Side-chain recognition between a minibinder and dTDP-4-dehydrorhamnose 3,5-epimerase

The target was dTDP-4-dehydrorhamnose 3,5-epimerase from Burkholderiales, an enzyme of the bacterial pathway that makes activated rhamnose. All structures and binding effects described here were computed, and none was measured.

Target sequence: METQALGLAGLFVIAPDVSADANGRYSYYYSERAFAEAGAASHYVQEHASFYPQRHTVRGLHFQKPPHAQHKVVRVARGRIWDVCVDVRRGSPTYGWHAAVELAAGDWRQLHVPPGFAHGFCTLEPDCEIVFRLTDYNDRAFAGGLRWNDPALGIDWPCGDAPGFVFPVDREWPLLDTLDSPFHAGDMPQ

Starting 64-residue binder: MKKYDEIIIKSKQKLDPKKLEEVKKKLKGKSLEEVLRILAKSYKDYLNPIEVSVEKGKYIVEFF

Folding the sequences together gives this model.
């Protein structure tokens, strides 16, 4: 497995080793050993899957609070997304900075997101199917987030100011200026 | 891959109850990815997102 760093600590793309012959291609999506060797979390307890019929659907920006913080691995089972993460670790030299990457079903790449990032995406096609692998169970009591379209973030969303769909809850997250982030630089949640 | 029989529906939209019951029967005993594929095929004309998660041994299917 190869990794591509995105310039923010612990945030990277995982690219599979692809075996190919005249009959097709194959690879491992998940290998505990390979993930551990790549510096990814290697103990996942839950998967979450979702279907987004509309192009330019915006989801996020989300995190889950300690003590139920999550590493996430994001993959696209169908379609393409523009995935974005914002560093929300208090005291981080990159606090409020973002990184973005396009993920597509055909490239078999996965995004590793450690705790301390607010994560979201914009669908680039209709009929996207997205799967998350999580190191702690989803729990709404610990949900938090950051406003996706906060001008201070400077995120250049593919949908601009005209998304096709935005979840109601995702319109209500705090701006960066008022966010009371539970994450600190140097903390490594479980 | 774990498989669950219990399906909880949460919907912000009005769904046809007949179709919903038929679809729920198809979801029993399926894996998470199978559940999503069945929902995507069964609700191909549905314009809003559908999310599936597992909570306490149940599939939670949310129609937005």
């Amino acid at each position: 497995m190869e990794t591509q760093a995105l310039g923010l600590a612990g945030l990277f793309v995982i690219a599979p080793d692809v075996s190919a012959d005249a009959n097709g291609r194959y690879s491992y999506y998940y290998s505990e050993r390979a993930f551990a060797e790549a510096g990814a979390a290697s103990h996942y307890v839950q998967e979450h899957a979702s279907f987004y019929p509309q192009r330019h659907t915006v989801r996020g920006l989300h995190f889950q609070k300690p003590p139920h913080a999550q590493h996430k691995v994001v993959r696209v089972a169908r379609g393409r997304i523009w995935d974005v993460c914002v560093d929300v670790r208090r005291g981080s030299p990159t606090y409020g900075w973002h990184a973005a990457v396009e993920l597509a079903a055909g490239d078999w790449r996965q995004l590793h997101v450690p705790p301390g990032f607010a994560h979201g995406f914009c669908t680039l096609e209709p009929d996207c199917e997205i799967v998350f692998r999580l190191t702690d169970y989803n729990d709404r009591a610990f949900a938090g987030g950051l406003r996706w379209n906060d001008p201070a973030l400077g995120i250049d969303w593919p949908c601009g100011d005209a998304p096709g769909f935005v979840f109601p809850v995702d319109r209500e997250w705090p701006l960066l200026d008022t966010l009371d982030s539970p994450f600190h630089a140097g903390d490594m949640p479980q | 891959m774990k498989k669950y029989d219990e399906i909880i529906i949460k919907s912000k939209q009005k769904l046809d109850p007949k179709k919903l019951e038929e679809v729920k029967k198809k979801l029993k005993g399926k894996s998470l990815e199978e559940v999503l594929r069945i929902l995507a095929k069964s609700y191909k004309d549905y314009l809003n997102p559908i999310e599936v998660s597992v909570e306490k041994g149940k599939y939670i299917v949310e129609f937005f």

The site centred on a target strand running from Q46 to Y52. Other target strands supplied R59, E129 and V131, and loops supplied Q54, R140, F165 and F167. In the starting model, the binder's second strand paired with the central target strand through backbone hydrogen bonds, while its second helix lay against target A49, F51 and E129. Each variant was made from the running best and compared with it.

The first variant, E33->M, replaced a glutamate in the binder's second helix that formed a salt bridge with target R75. Predicted affinity rose sharply, and this became the running best. M33 packed against target E129 and V131, while binder E51 lost touch with target H48. A flexible, nonpolar side chain covering this patch was probably worth more than the ion pair, whose benefit would have been offset by the cost of stripping water from its charges.

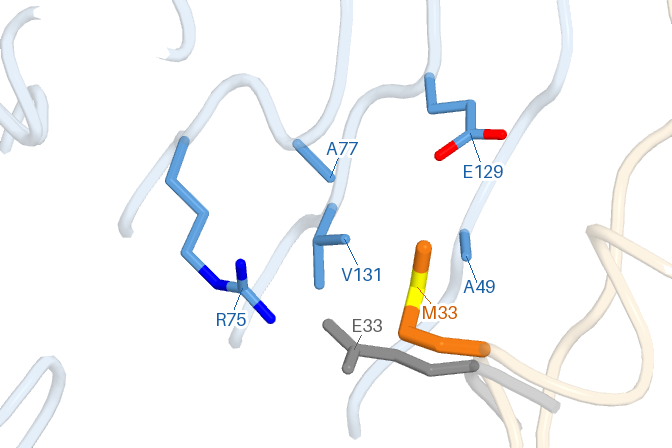
E33->M near target R75, E129 and V131, with the old side chain in gray, the new one in orange and target residues in blue. In every panel, a dashed line is a polar contact in that particular model; the text goes by what most predictions agree on, which may be fewer bonds.

Farther along the helix, binder A40 rested on target F51, and the next substitution was A40->S. The variant scored below the running best. Serine still touched F51, and binder E51 gained packing and a hydrogen bond with target H48, but binder M33 lost target E129. A hydroxyl may have been poorly accommodated beside the aromatic ring.

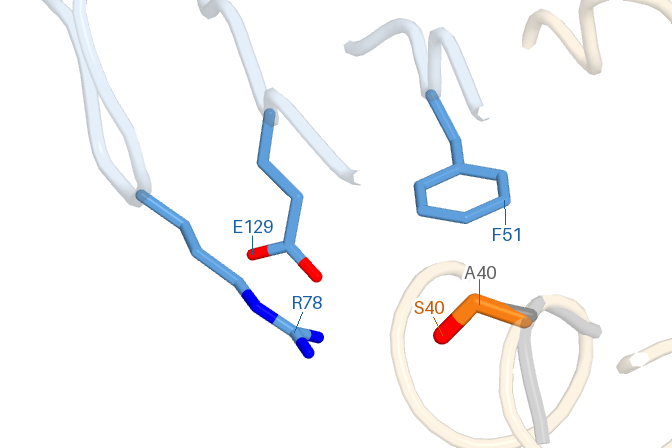
A40->S with target F51, R78 and E129.

K12->Y/L36->V changed a binder loop lysine lying near the like charge of target R140, and a helix leucine that covered target A49, S50, F51 and E129. Predicted affinity fell. Y12 found no lasting partner, and V36 reached only E129, although binder E51 picked up target H48 and F167. The shorter valine plausibly left a gap, but the pair did not separate the two effects.

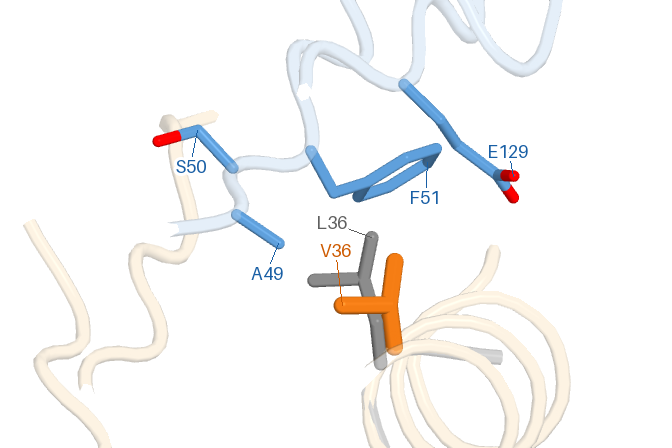
L36->V with target A49, S50, F51 and E129.

L47->D put a charge at a binder loop position whose backbone formed a hydrogen bond with target Q54. Predicted affinity was essentially unchanged, and the substitution was not kept. Aspartate preserved the bond, as might be expected of a main-chain interaction.

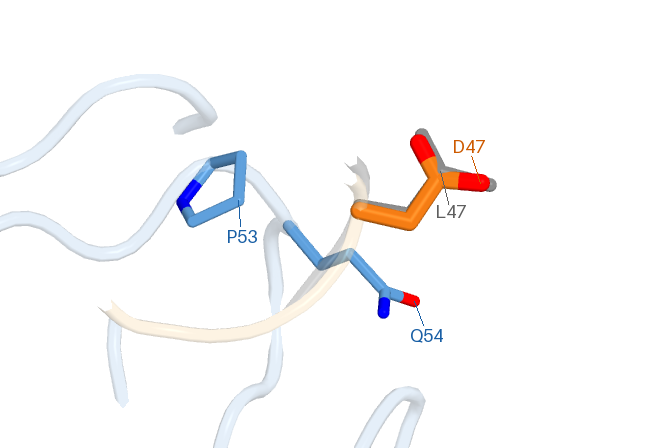
L47->D beside target P53 and Q54.

E51->Y/E55->V altered the binder's second strand, where E51 touched target S50 and formed a salt bridge with target R59, and E55 only grazed target Q46. The variant scored about level with the running best, which stayed in place. Y51 lay against target H48, S50, Y52 and F167 and made hydrogen bonds to Y52 and R59, while V55 remained peripheral. The broader contact may simply have compensated for the lost salt bridge.

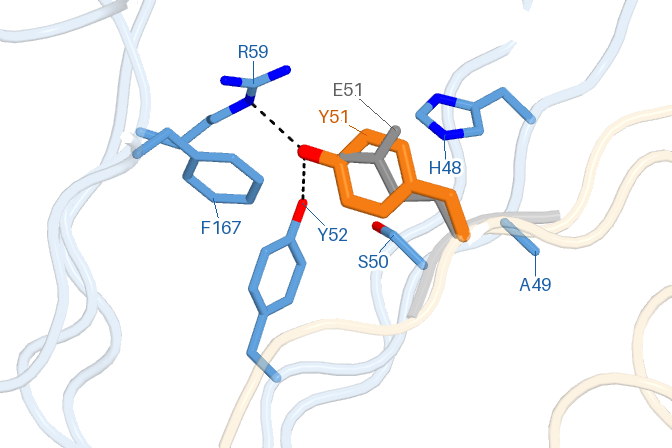
E51->Y among target H48, S50, Y52, R59 and F167.

In R37->Q/V52->I, the binder's helix arginine had packed on target E129 and formed a salt bridge with it, and the strand valine had paired with the backbone of target A49. Predicted affinity decreased greatly. I52 kept the pairing and added packing on A49, but Q37 held no stable contact. Binder M33, L36 and S53 also lost target E129, F51 and H48, respectively. Removal of the positive charge was a likely cause, though crowding by isoleucine could not be excluded.

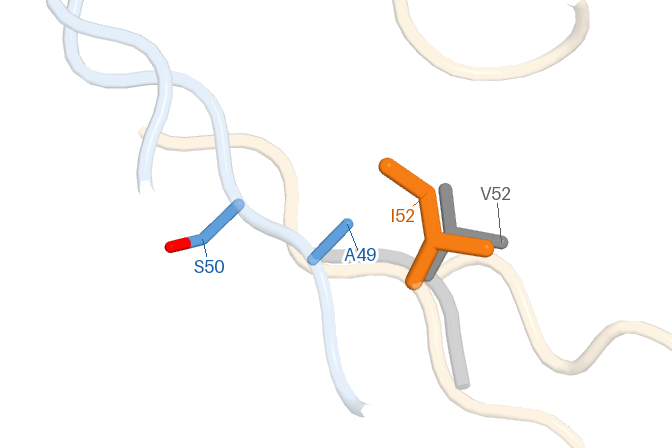
V52->I beside target A49 and S50.

L36->Y/S53->Y introduced aromatic rings at the binder leucine spanning target A49 to F51 and E129, and at a strand serine touching target H48. The pair was predicted to destabilize the complex severely. No reliable binding arrangement emerged, so new contacts could not be assigned. Either ring may have been too large for its space.

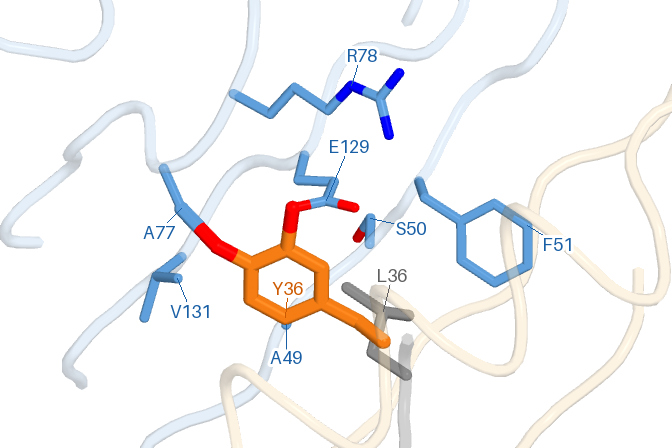
L36->Y with target A49, S50, F51, E129 and V131.

R37->L changed only the binder arginine paired with target E129. Predicted affinity fell steeply, and the binder could not be placed with confidence. Leucine offered hydrocarbon surface but no charge, which suggested that the salt bridge helped to anchor the helix.

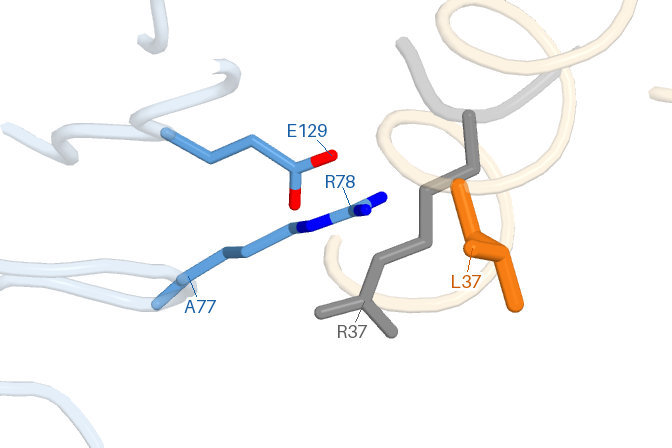
R37->L near target A77, R78 and E129.

L36->I exchanged the binder leucine over target A49, S50, F51 and E129 for its isomer. This variant scored below the running best. Isoleucine kept the contacts along the central strand but missed E129, as did binder M33, and target H48 gained contact with binder E51 while losing binder S53. With size and polarity unchanged, branching close to the backbone was the likely problem, since it alters reach and suits a helix less well.

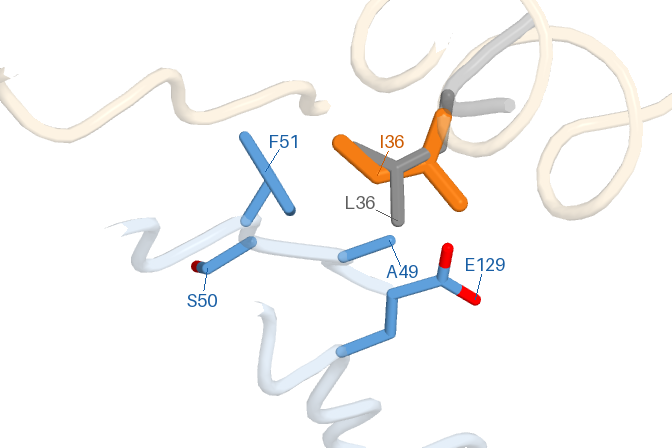
L36->I with target A49, S50, F51 and E129.

L36->Y/F64->L changed the same leucine together with the binder's terminal phenylalanine, which lay against target F167. Predicted affinity dropped markedly, and the model gave no trustworthy placement. Both variants carrying Y36 had now behaved this way, consistent with a space too tight for tyrosine, although neither tested it alone.

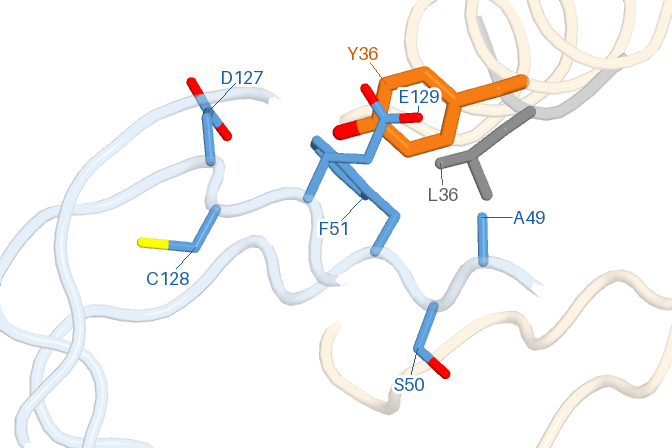
L36->Y near target A49, S50, F51 and E129.

L32->Y/F64->Y replaced a binder helix leucine touching target E47, H48 and A49, along with the phenylalanine on target F167. Predicted affinity decreased. Y32 made a hydrogen bond to E47 and packed on E47 and A49, and Y64 stayed on F167, but binder M33 lost target V131. The larger residue at 32 may have displaced its neighbour, though the hydroxyl at 64 could also have carried a cost.

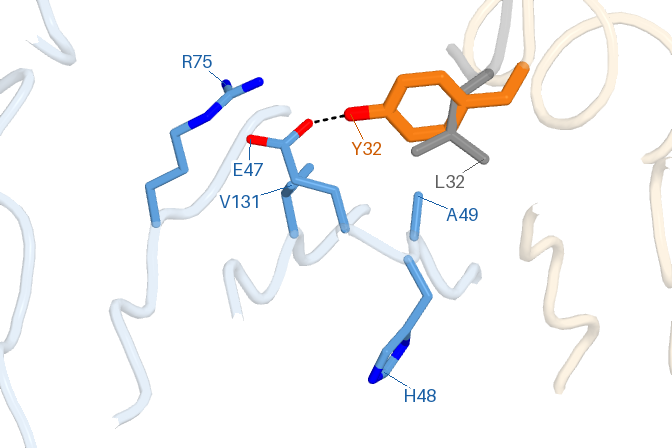
L32->Y with target E47, H48, A49 and V131.

L32->N/M33->R made two adjacent binder helix residues polar, the leucine on target E47 to A49 and the methionine on target E129 and V131. The substitutions were predicted to destabilize the complex strongly, and the binder's position became uncertain. Any attraction between arginine and E129 apparently did not make up for the loss of nonpolar cover.

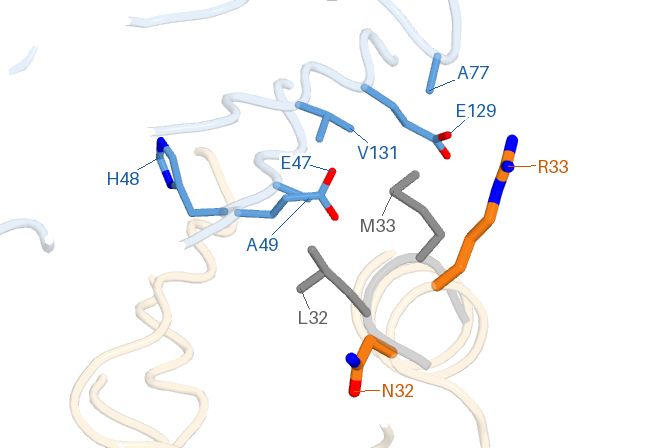
L32->N/M33->R laid onto the earlier design's pose, with target E47, H48, A49, E129 and V131.

L32->F was a lone substitution of the binder leucine on target E47, H48 and A49. It scored far below the running best. Phenylalanine touched the same residues, but binder M33 lost target E129, and binder V54 lost its backbone hydrogen bond to target Q46. The rigid ring may have pried this end of the interface apart. The contacts did not explain why the penalty exceeded that of the variant containing Y32.

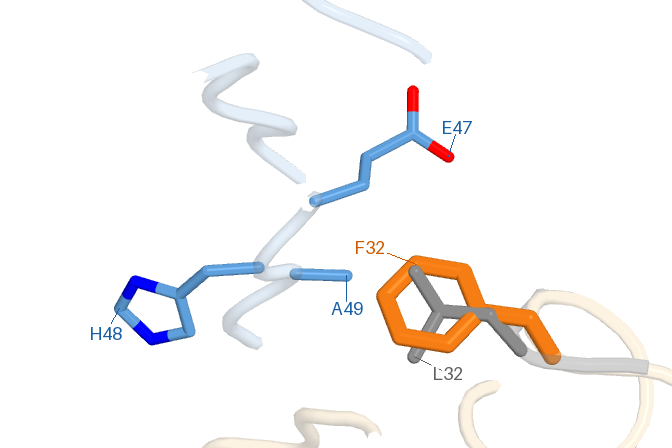
L32->F against target E47, H48 and A49.

L47->R/E51->D changed the binder loop residue whose backbone bonded to target Q54, and the strand glutamate that touched target S50 and paired with target R59. Predicted affinity increased substantially, and the variant, which retained M33, became the running best. R47 kept the backbone bond and added a side-chain hydrogen bond to Q54. D51 preserved the salt bridge while packing on target H48 and forming a hydrogen bond with it. The shorter acid may have been better placed to serve both partners, but the gain could not be assigned to either substitution alone.

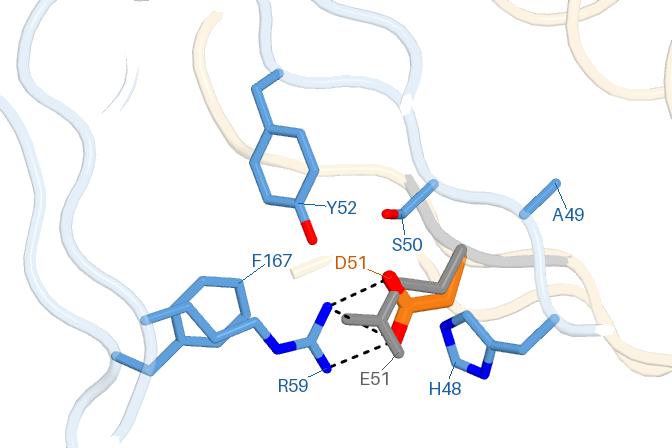
E51->D among target H48, S50, Y52 and R59.

On this new background, L36->V/S53->R altered the binder leucine over target A49 to F51 and E129, and the serine on target H48. A large fall in predicted affinity followed. V36 again reached only E129, which binder M33 lost, although binder D51 gained a hydrogen bond to target S50. R53 still touched H48 but brought its charge close to target R140. Thinner packing and repulsion probably both contributed.

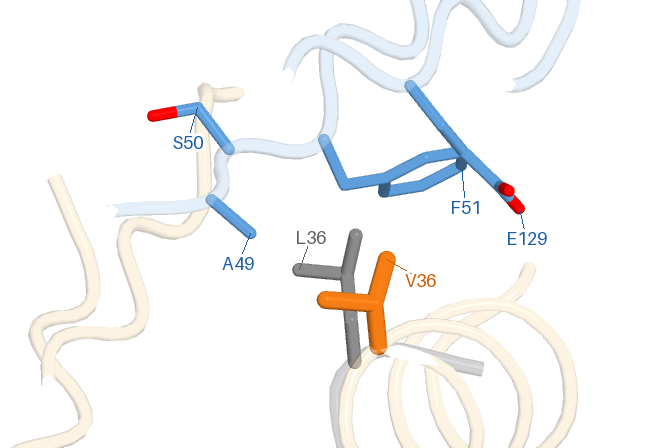
L36->V with target A49, S50, F51 and E129.

L36->I/E55->K changed that leucine and the binder glutamate at the fringe of target Q46. The result scored far below the running best. As before, I36 and binder M33 both missed target E129, and K55 had no persistent contact. The penalty was larger than for isoleucine alone on the earlier background, a difference the contacts left unexplained.

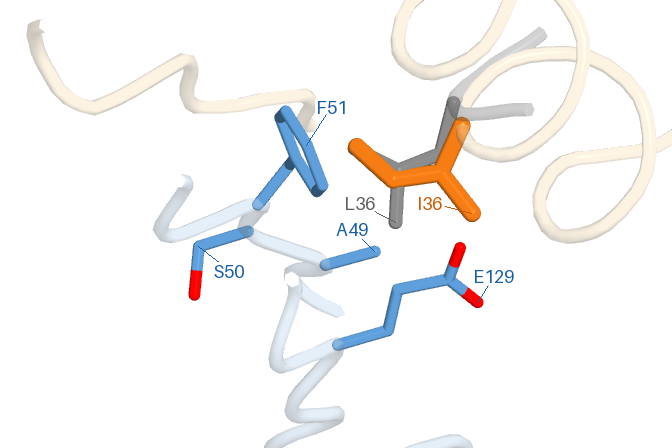
L36->I with target A49, S50, F51 and E129.

R37->I placed a branched hydrocarbon where the binder's arginine formed its salt bridge with target E129. Predicted affinity decreased sharply, and no dependable model of the complex resulted. The agreement with the leucine and glutamine variants supported a need for arginine's charge, and perhaps its reach.

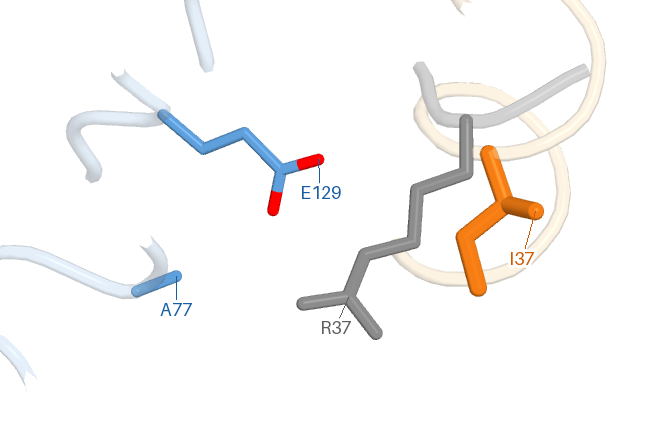
R37->I laid onto the earlier design's pose, with target A77 and E129.

The best design overall carried E33->M/L47->R/E51->D. It scored far above the starting binder, and its interface was predicted with confidence.

Final sequence: MKKYDEIIIKSKQKLDPKKLEEVKKKLKGKSLMEVLRILAKSYKDYRNPIDVSVEKGKYIVEFF

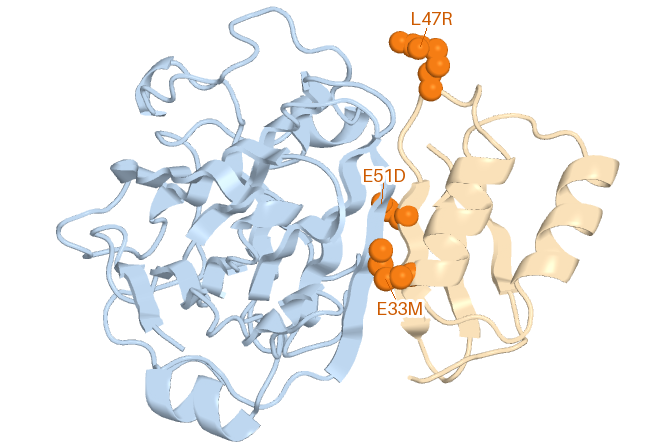
The final complex, with the target in pale blue, the binder in pale orange and side chains that differ from the start as orange spheres.

Against this target, the predictions favored a closely fitted, largely nonpolar helix face: leucine at binder positions 32 and 36 over the central target strand, methionine at 33 on target E129 and V131, and alanine at 40 against target F51, with arginine at 37 pairing with E129. Beside the helix, the favored design kept the backbone pairing of binder residues 50 to 54, and P49 and F64 on the target's aromatic residues. It combined aspartate at 51, between target H48 and R59, with arginine at 47 on target Q54, although both positions tolerated other side chains. The predictions argued against aromatic rings at binder 32 and 36, valine or isoleucine at 36, polar residues at 32, 33 and 40, and loss of the charge at 37, and more tentatively against a positive charge at 53, close to target R140.